# Computed mutation series for a nanobody against a phage head-tail connector protein

The target is the phage gp6-like head-tail connector protein from Fructilactobacillus fructivorans, and the binder is a nanobody, numbered sequentially along the chain shown.

Target sequence: MPELNDFKDTIKVLGNDEDSLLQGYLNVAEANVQNAVGSNVPGFFERDEIRDAYNICVYSLAGAFYTYRIALSDTPTYDVSFTYKSLIGFMRSKYDVLESEQNEDDDNG

Starting nanobody, the first parent sequence: QVQLQESGGGLVQAGGSLRLSCAASGNTDGVFIMGWYRQAPGKEREFVAAIAGNGLTFYADSVKGRFTISRDNAKNTVYLQMNSLKPEDTAVYYCASLTTDYWGQGTQVTVSS

Predicted complex (target, then binder):
Amino acid sequence: MPELNDFKDTIKVLGNDEDSLLQGYLNVAEANVQNAVGSNVPGFFERDEIRDAYNICVYSLAGAFYTYRIALSDTPTYDVSFTYKSLIGFMRSKYDVLESEQNEDDDNG
Amino acid sequence: QVQLQESGGGLVQAGGSLRLSCAASGNTDGVFIMGWYRQAPGKEREFVAAIAGNGLTFYADSVKGRFTISRDNAKNTVYLQMNSLKPEDTAVYYCASLTTDYWGQGTQVTVSS
């Protein structure tokens, strides 16, 4: 799962002076990715087949925020990258199948 | 401005192998996650593989087990080892900075049956 020190390693940041801002970027990026994929499949982002795509997607988005020094208030209007869209598409394709299977089990009866 | 330069493309028979390279030069600020996309004639550009500076990798389902992405941080160079190539892998392969949407010019890979 995404965490601050791994993110700092990814973007080659040394020291702790920006930790609050960088954690803010991670929080916004995680929320953005989870909202774009969905929240009705428990543990979806911890699944082995999803986790690496999720981490790369979150770090890519948060890394862009850092690169362009986006104010946190401006992050909702940021145009997402082609990579973000591609990874969301991958995760949604898996999510939709699992959600559908979950709903079929719930409807049995 | 970052410059991304691909190399290693070519013509190969099905079942063969190629190794693509992508060198980043110039202003590499913001080039933290690199990867490969490909575009076949008449199709949309699609994600192939990514590698982050912390070593994390991810692959599209269509290439998993056959392609390996790797990185030489000292040279700012990313490699794509492509094994067990199929005609379906025929495309222009683009190196990219996945954080900032910078793209190389592409290198042609053609896999003959």

Structures and outcomes alike were computed, not measured: each effect on binding was judged from how a structure prediction model rated the interface.

## Round 1: isoleucine 33 to glutamate with leucine 98 to arginine

In a word, the predicted effect of isoleucine 33 to glutamate (CDR1) plus leucine 98 to arginine (CDR3) was worse, by a wide margin, and the parent sequence stayed. The binder's Ile33 had rested against target Thr10, Tyr59 and Ser60; its Leu98 had touched Thr83 and made a backbone hydrogen bond to Ser60. The model could not place the variant reliably, so no new contacts can be read. Putting charge at two largely buried, greasy positions may be the reason, though the two mutations were not separated.

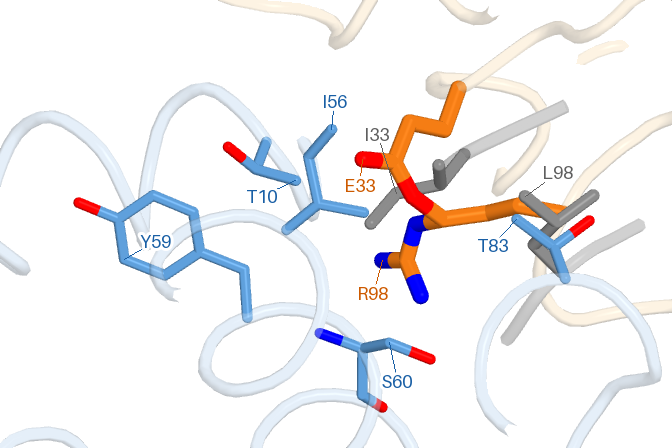
Close-up of isoleucine 33 to glutamate and leucine 98 to arginine, old side chains gray, new ones orange, and target Thr10, Ile56, Tyr59, Ser60 and Thr83 blue. Only one of the repeated predictions is pictured each time, with dashes for its possible hydrogen bonds; the text follows the consensus of the predictions, so the two can differ.

## Round 2: asparagine 54 to lysine with leucine 98 to methionine

Under asparagine 54 to lysine (CDR2) and leucine 98 to methionine, the interface was predicted to become stronger, and this pair became the new parent sequence. Asn54 gave up a hydrogen bond to target Thr10, and Lys54 came only lightly near Asp9. Met98 lost the backbone bond to Ser60 but kept Thr83 and added Leu87. Methionine's long, flexible, greasy side chain plausibly suits Leu87, but the share owed to each mutation is unknown.

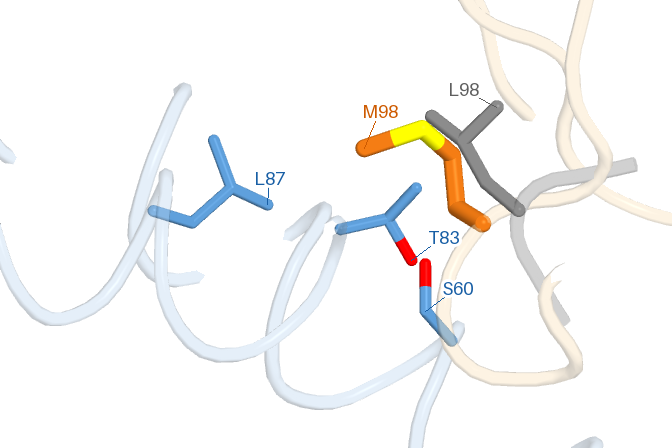
Close-up of leucine 98 to methionine, with target Ser60, Thr83 and Leu87.

## Round 3: methionine 98 to leucine with threonine 100 to asparagine

In the variant with methionine 98 to leucine and threonine 100 to asparagine, both in CDR3, the bond with the target was predicted to be much weaker than in the parent sequence, which was retained. Leu98 kept Thr83 and gained a backbone hydrogen bond to Ser81, but lost Leu87. Position 100 moved from a faint touch on Ala64 to an equally faint one on Tyr68. Losing the greasy contact with Leu87 may have contributed, yet it hardly accounts for so large a drop.

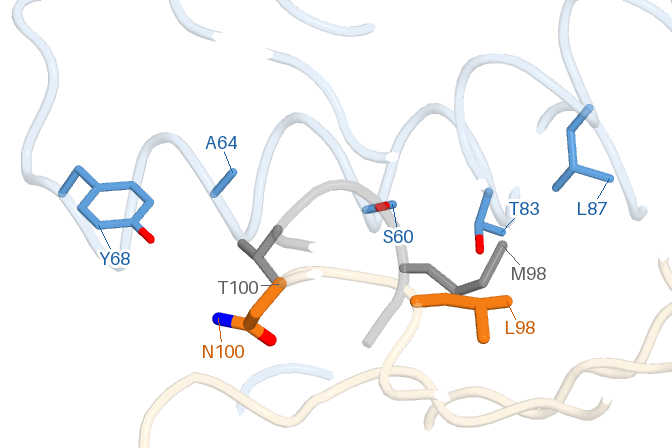
Close-up of methionine 98 to leucine and threonine 100 to asparagine, with target Ser60, Ala64, Tyr68, Thr83 and Leu87.

## Round 4: glycine 53 to asparagine

Scoring glycine 53 to asparagine, in CDR2, suggested poorer predicted binding to the target, so the parent sequence was unchanged. Gly53 had only grazed target Thr10. Asn53 packed against it, and its side chain formed hydrogen bonds to the backbone of Asp9 and Thr10. Elsewhere, the binder's Ala50 lost its contact with Ile56. The new bonds would suggest a gain, so the contacts leave the result unexplained.

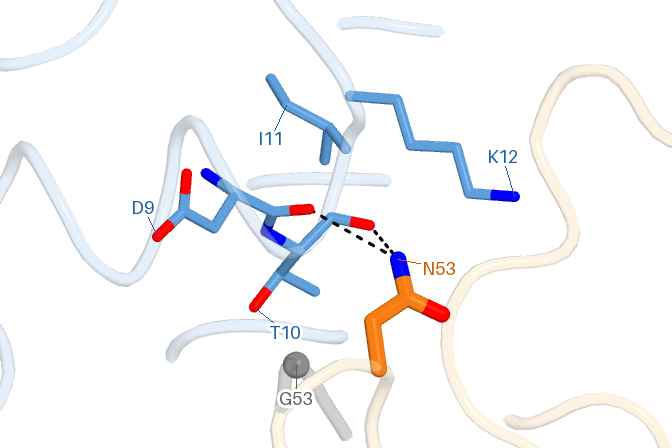
Close-up of glycine 53 to asparagine, with target Asp9, Thr10, Ile11 and Lys12.

## Round 5: phenylalanine 32 to tryptophan with isoleucine 33 to arginine

Had phenylalanine 32 to tryptophan and isoleucine 33 to arginine been adopted, both in CDR1, the target was predicted to be held far more weakly; they were not carried forward. Phe32 had lain against target Ile11 and Gly63, and Ile33 against Thr10, Tyr59 and Ser60. Again the model found no dependable placement. A long, charged arginine is a poor substitute for compact, greasy isoleucine, which may be part of the cause, but the larger ring at position 32 was not tested alone.

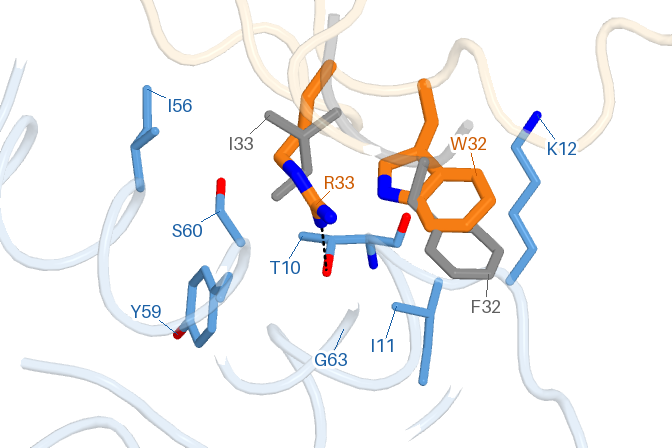
Close-up of phenylalanine 32 to tryptophan and isoleucine 33 to arginine, with target Thr10, Ile11, Lys12, Ile56, Tyr59, Ser60 and Gly63.

## Round 6: aspartate 101 to asparagine

Aspartate 101 to asparagine, in CDR3, was likely, relative to the parent sequence, detrimental to predicted binding, and was dropped. The side chain of Asp101 had hydrogen-bonded to target Ser81 and Thr83 and to the backbone of Phe82 and Thr83. Asn101 kept only its packing on Ser81. The two side chains are nearly the same size, so the missing negative charge is a reasonable suspect.

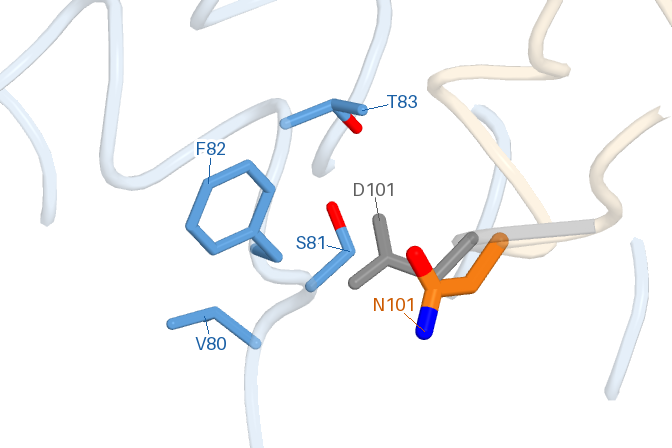
Close-up of aspartate 101 to asparagine, with target Val80, Ser81, Phe82 and Thr83.

## Round 7: phenylalanine 58 to alanine

In a word, the predicted effect of phenylalanine 58 to alanine, in CDR2, was better, and the variant became the parent sequence. Phe58 had covered target Ala53, Leu87 and Phe90; Ala58 retained only Ala53. Meanwhile, the binder's Met98 gained a backbone hydrogen bond to Thr83, and Thr99 reached Gly63. Those gains fit the direction of the result, but the contacts do not show why losing a large aromatic ring should help.

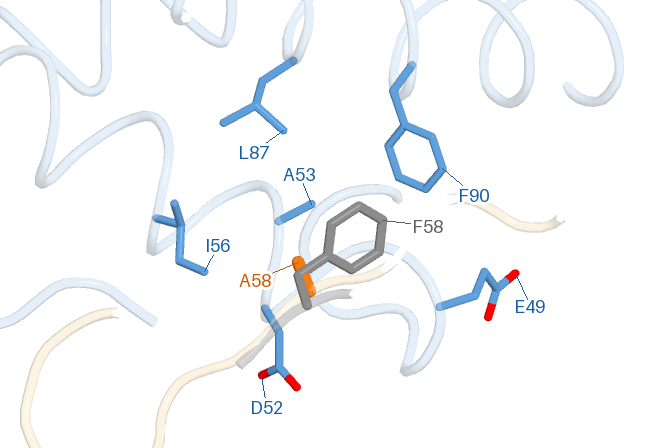
Close-up of phenylalanine 58 to alanine, with target Glu49, Asp52, Ala53, Ile56, Leu87 and Phe90.

## Round 8: threonine 99 to lysine

Under threonine 99 to lysine, in CDR3, the interface was predicted to become far weaker, and the parent sequence was kept. Thr99 had sat against target Ser60 and Gly63, whereas Lys99 made only slight contact with Tyr68. The backbone hydrogen bond from Met98 to Thr83 also disappeared. Lysine is probably too long, and perhaps too charged, for the place the small threonine occupied.

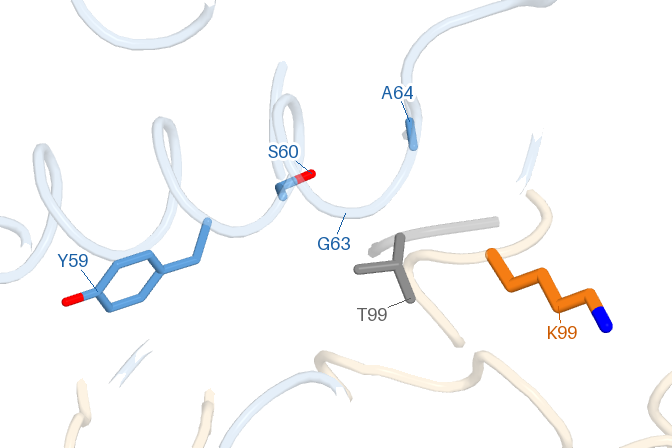
Close-up of threonine 99 to lysine, with target Tyr59, Ser60, Gly63 and Ala64.

## Round 9: leucine 56 to histidine

In the leucine 56 to histidine variant, in CDR2, the bond with the target was predicted to be stronger than in the parent sequence, which it replaced. Leu56 had packed on target Asp52, Asn55, Ile56 and Tyr59. His56 kept Asn55 and Ile56 and added hydrogen bonds to Asp6 and Asp52. A polar ring that can hydrogen-bond, and can carry positive charge, plausibly suits this acidic patch better than leucine.

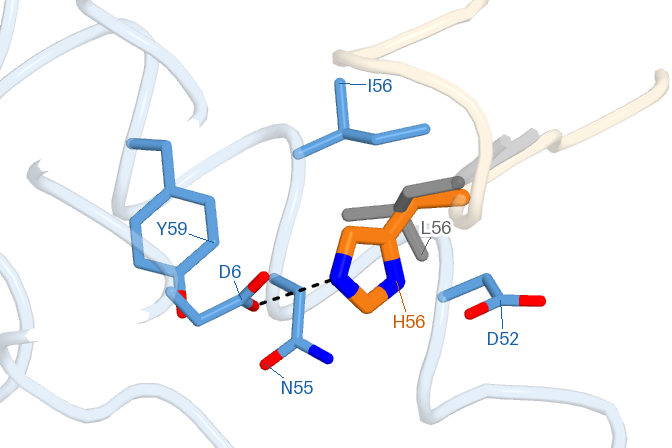
Close-up of leucine 56 to histidine, with target Asp6, Asp52, Asn55, Ile56 and Tyr59.

## Round 10: histidine 56 to isoleucine with threonine 100 to asparagine

Scoring histidine 56 to isoleucine together with threonine 100 to asparagine suggested poorer predicted binding, and the parent sequence stood. Ile56 touched target Ile56 and Tyr59 but lost the hydrogen bonds to Asp6 and Asp52, which its side chain cannot form. Asn100 stayed against Tyr68, as Thr100 had. The lost bonds are the likelier reason, though asparagine's share was not isolated.

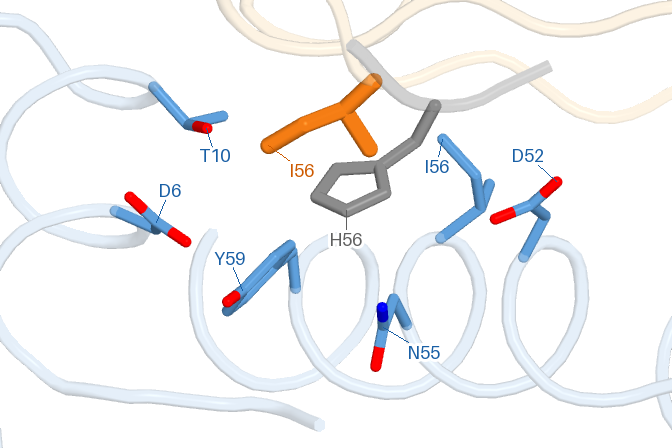
Close-up of histidine 56 to isoleucine, with target Asp6, Thr10, Asp52, Asn55, Ile56 and Tyr59.

## Round 11: alanine 52 to glutamate

Had alanine 52 to glutamate been adopted, in CDR2, the target was predicted to be held far more weakly, so it went no further. Ala52 had lightly touched target Thr10 and Ile56; Glu52 packed on Ile56. The binder's Lys54 gained a salt bridge with Asp6, but His56 lost its hydrogen bonds to Asp6 and Asp52. Adding negative charge close to these acidic target residues may explain the drop.

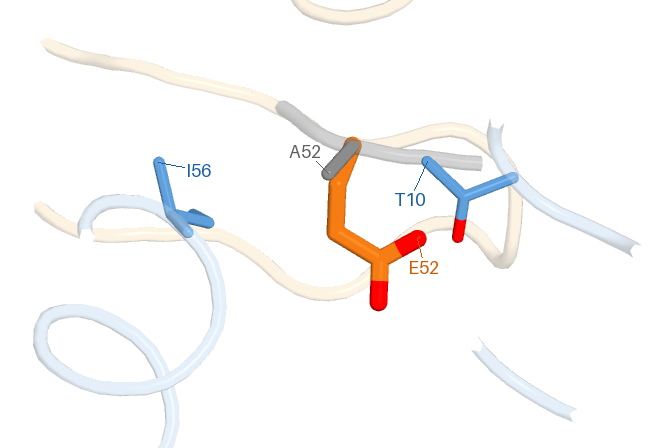
Close-up of alanine 52 to glutamate, with target Thr10 and Ile56.

## Round 12: methionine 98 to leucine with aspartate 101 to glycine

Methionine 98 to leucine with aspartate 101 to glycine was likely, relative to the parent sequence, detrimental to predicted binding, and the parent remained. Leu98 kept the backbone hydrogen bond to target Thr83 but lost its packing on Thr83 and Leu87. Gly101 only brushed Ser81 and Thr83, where Asp101 had packed on Ser81. Lost side-chain contact probably mattered, but the pair cannot be divided.

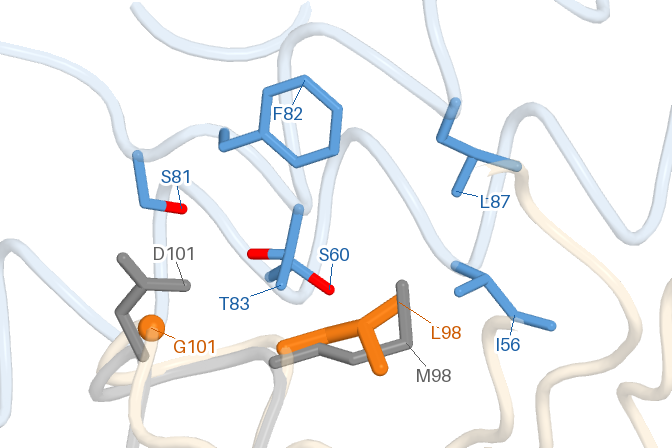
Close-up of methionine 98 to leucine and aspartate 101 to glycine, with target Ile56, Ser60, Ser81, Phe82, Thr83 and Leu87.

## Round 13: isoleucine 33 to glycine with alanine 96 to serine

In a word, the predicted effect of isoleucine 33 to glycine with alanine 96 to serine (CDR3) was worse, and neither was kept. Ile33 had packed on target Thr10, Tyr59 and Ser60; Gly33 merely grazed Thr10. Position 96 went from a slight touch on Thr83 to no lasting contact. Removing the whole isoleucine side chain is the more probable cause, although serine was not tested separately.

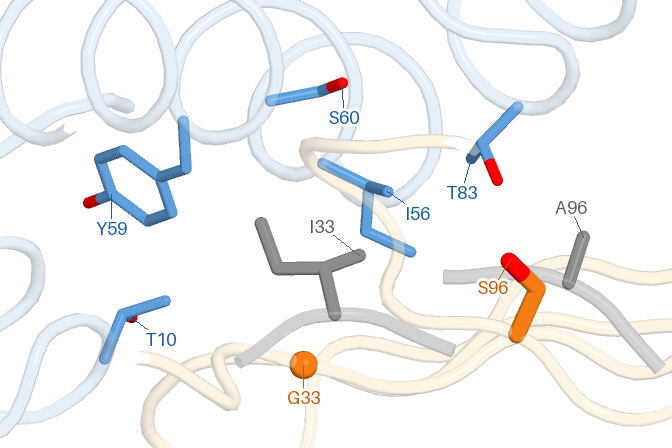
Close-up of isoleucine 33 to glycine and alanine 96 to serine, with target Thr10, Ile56, Tyr59, Ser60 and Thr83.

## Round 14: glycine 30 to proline with threonine 99 to arginine

Under glycine 30 to proline (CDR1) and threonine 99 to arginine, the interface was predicted to become far weaker, and the parent sequence held. The binder shifted on the target. Thr99 had packed on Gly63 and Ala64, while Arg99 only skimmed Thr67; position 30 lost its slight touch on Thr67. Arginine's bulk may have forced the shift, but proline could also have contributed.

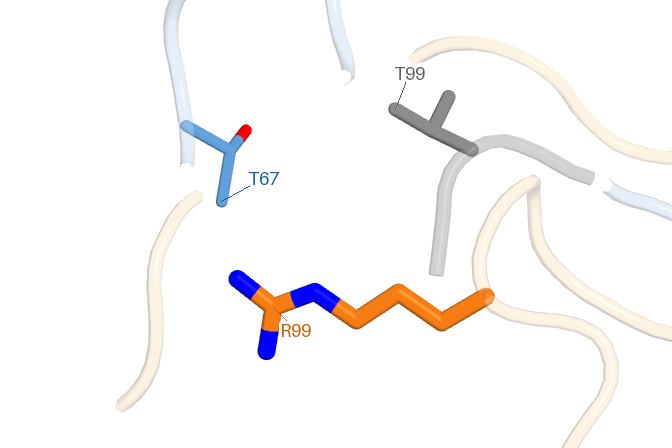
Close-up of threonine 99 to arginine, the old binder laid onto the new pose, with target Thr67.

## Round 15: aspartate 101 to leucine

In the aspartate 101 to leucine variant, the bond with the target was predicted to be much weaker than in the parent sequence, which was kept. Asp101 had packed on target Ser81; Leu101 came only marginally near Asp79. Tyr37 lost its contacts with Ser86, and Met98 its backbone hydrogen bond to Thr83. Leucine, greasy and uncharged, is probably a poor match for this polar spot.

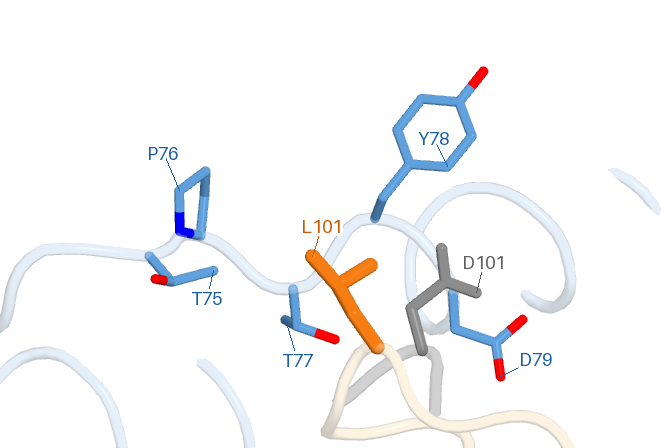
Close-up of aspartate 101 to leucine, the old binder laid onto the new pose, with target Thr75, Pro76, Thr77, Tyr78 and Asp79.

## Round 16: alanine 96 to valine

Scoring alanine 96 to valine suggested essentially unchanged predicted binding, so the parent sequence was not replaced. Both side chains touched target Thr83 only lightly. A modest increase in greasy bulk at the margin of the interface would be expected to change little.

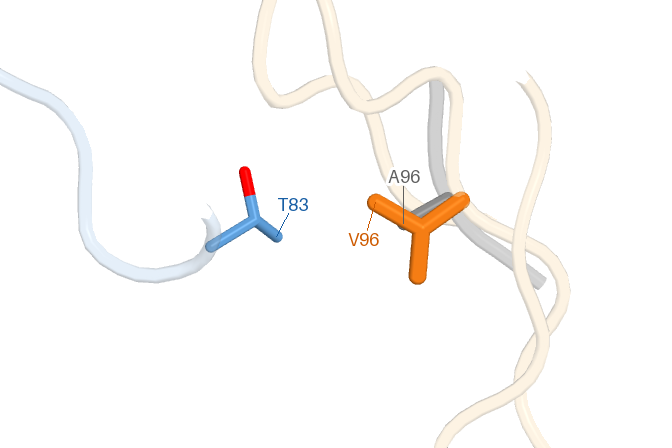
Close-up of alanine 96 to valine, with target Thr83.

## Round 17: tyrosine 59 to leucine with methionine 98 to leucine

Had tyrosine 59 to leucine (CDR2) and methionine 98 to leucine been adopted, the target was predicted to be held about equally tightly; the parent sequence stayed. Position 59 made the same faint contact with target Phe90 before and after. Leu98 preserved the backbone hydrogen bond to Thr83 and the packing on Thr83 and Leu87, which fits the level result.

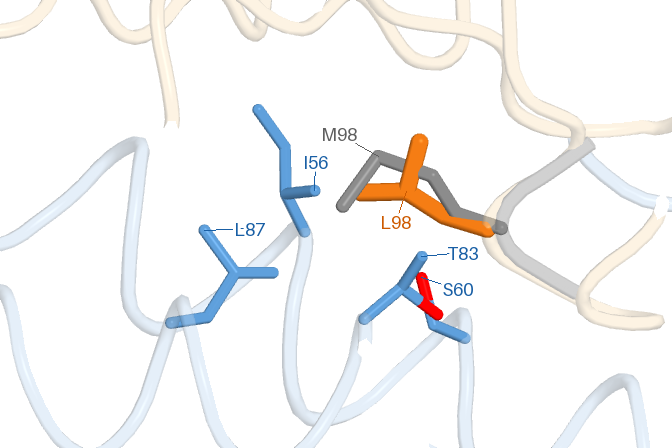
Close-up of methionine 98 to leucine, with target Ile56, Ser60, Thr83 and Leu87.

## Round 18: glycine 55 to histidine with methionine 98 to threonine

Glycine 55 to histidine (CDR2) with methionine 98 to threonine was likely, relative to the parent sequence, strongly detrimental to predicted binding, and was set aside. His55 grazed target Asp52 just as Gly55 had. Thr98 kept Thr83 but lost Leu87, and its backbone hydrogen bond moved from Thr83 to Ser81. Threonine is shorter and more polar than methionine, which may explain the lost greasy contact, but the pair was not separated.

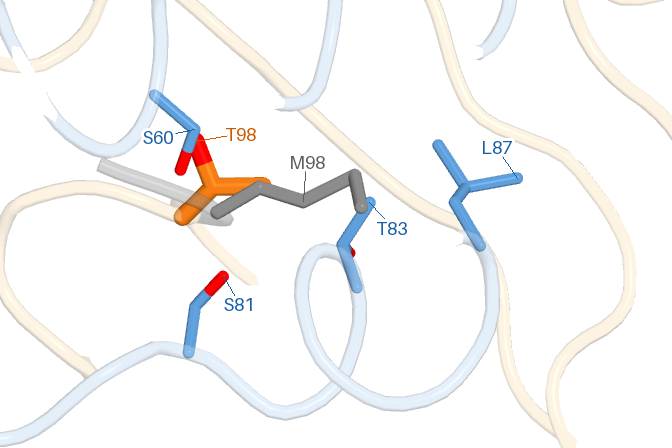
Close-up of methionine 98 to threonine, with target Ser60, Ser81, Thr83 and Leu87.

## Final design

The overall best was the Round 9 variant, carrying lysine 54, histidine 56, alanine 58 and methionine 98. It was predicted to bind far better than the starting nanobody.

Final nanobody sequence: QVQLQESGGGLVQAGGSLRLSCAASGNTDGVFIMGWYRQAPGKEREFVAAIAGKGHTAYADSVKGRFTISRDNAKNTVYLQMNSLKPEDTAVYYCASMTTDYWGQGTQVTVSS

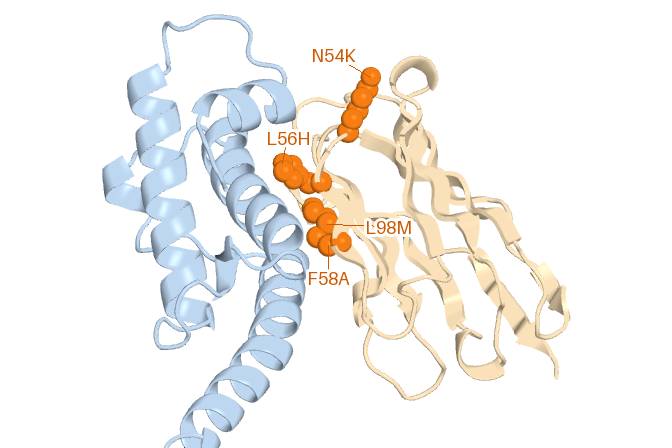
The whole final complex, target pale blue and binder pale orange, with side chains that differ from the start as orange spheres.

## What this target wants from a binder

The predictions favor a greasy centre with polar contacts around it. At position 33, they favor isoleucine against Thr10, Tyr59 and Ser60; glutamate, arginine and glycine all appeared in losing pairs. At position 98, they favor a greasy side chain reaching Thr83 and Leu87. Methionine served well, and leucine matched it in one pair but lost in two others. Arginine and threonine there appeared only in large losses, each with a partner.

Position 56 favors histidine, which beat leucine on its own beside Asp6 and Asp52. Nearby, acidic side chains look best avoided, as glutamate 52 suggests. Alanine 58 outdid phenylalanine, and glycine 53 outdid asparagine, without a clear reason from contacts. Lysine 54 came in with methionine 98, so its own value is unsettled.

Position 99 favors small threonine near Gly63; lysine alone was costly, and arginine failed alongside proline 30. Position 101 favors aspartate near Ser81, since asparagine and leucine each lost alone. Position 96 tolerates valine. Tyr37, Arg45, Phe47, Asp61 and Trp103 also touch the target, the aspartate through a salt bridge with Lys94, but they were never varied, so their importance remains untested.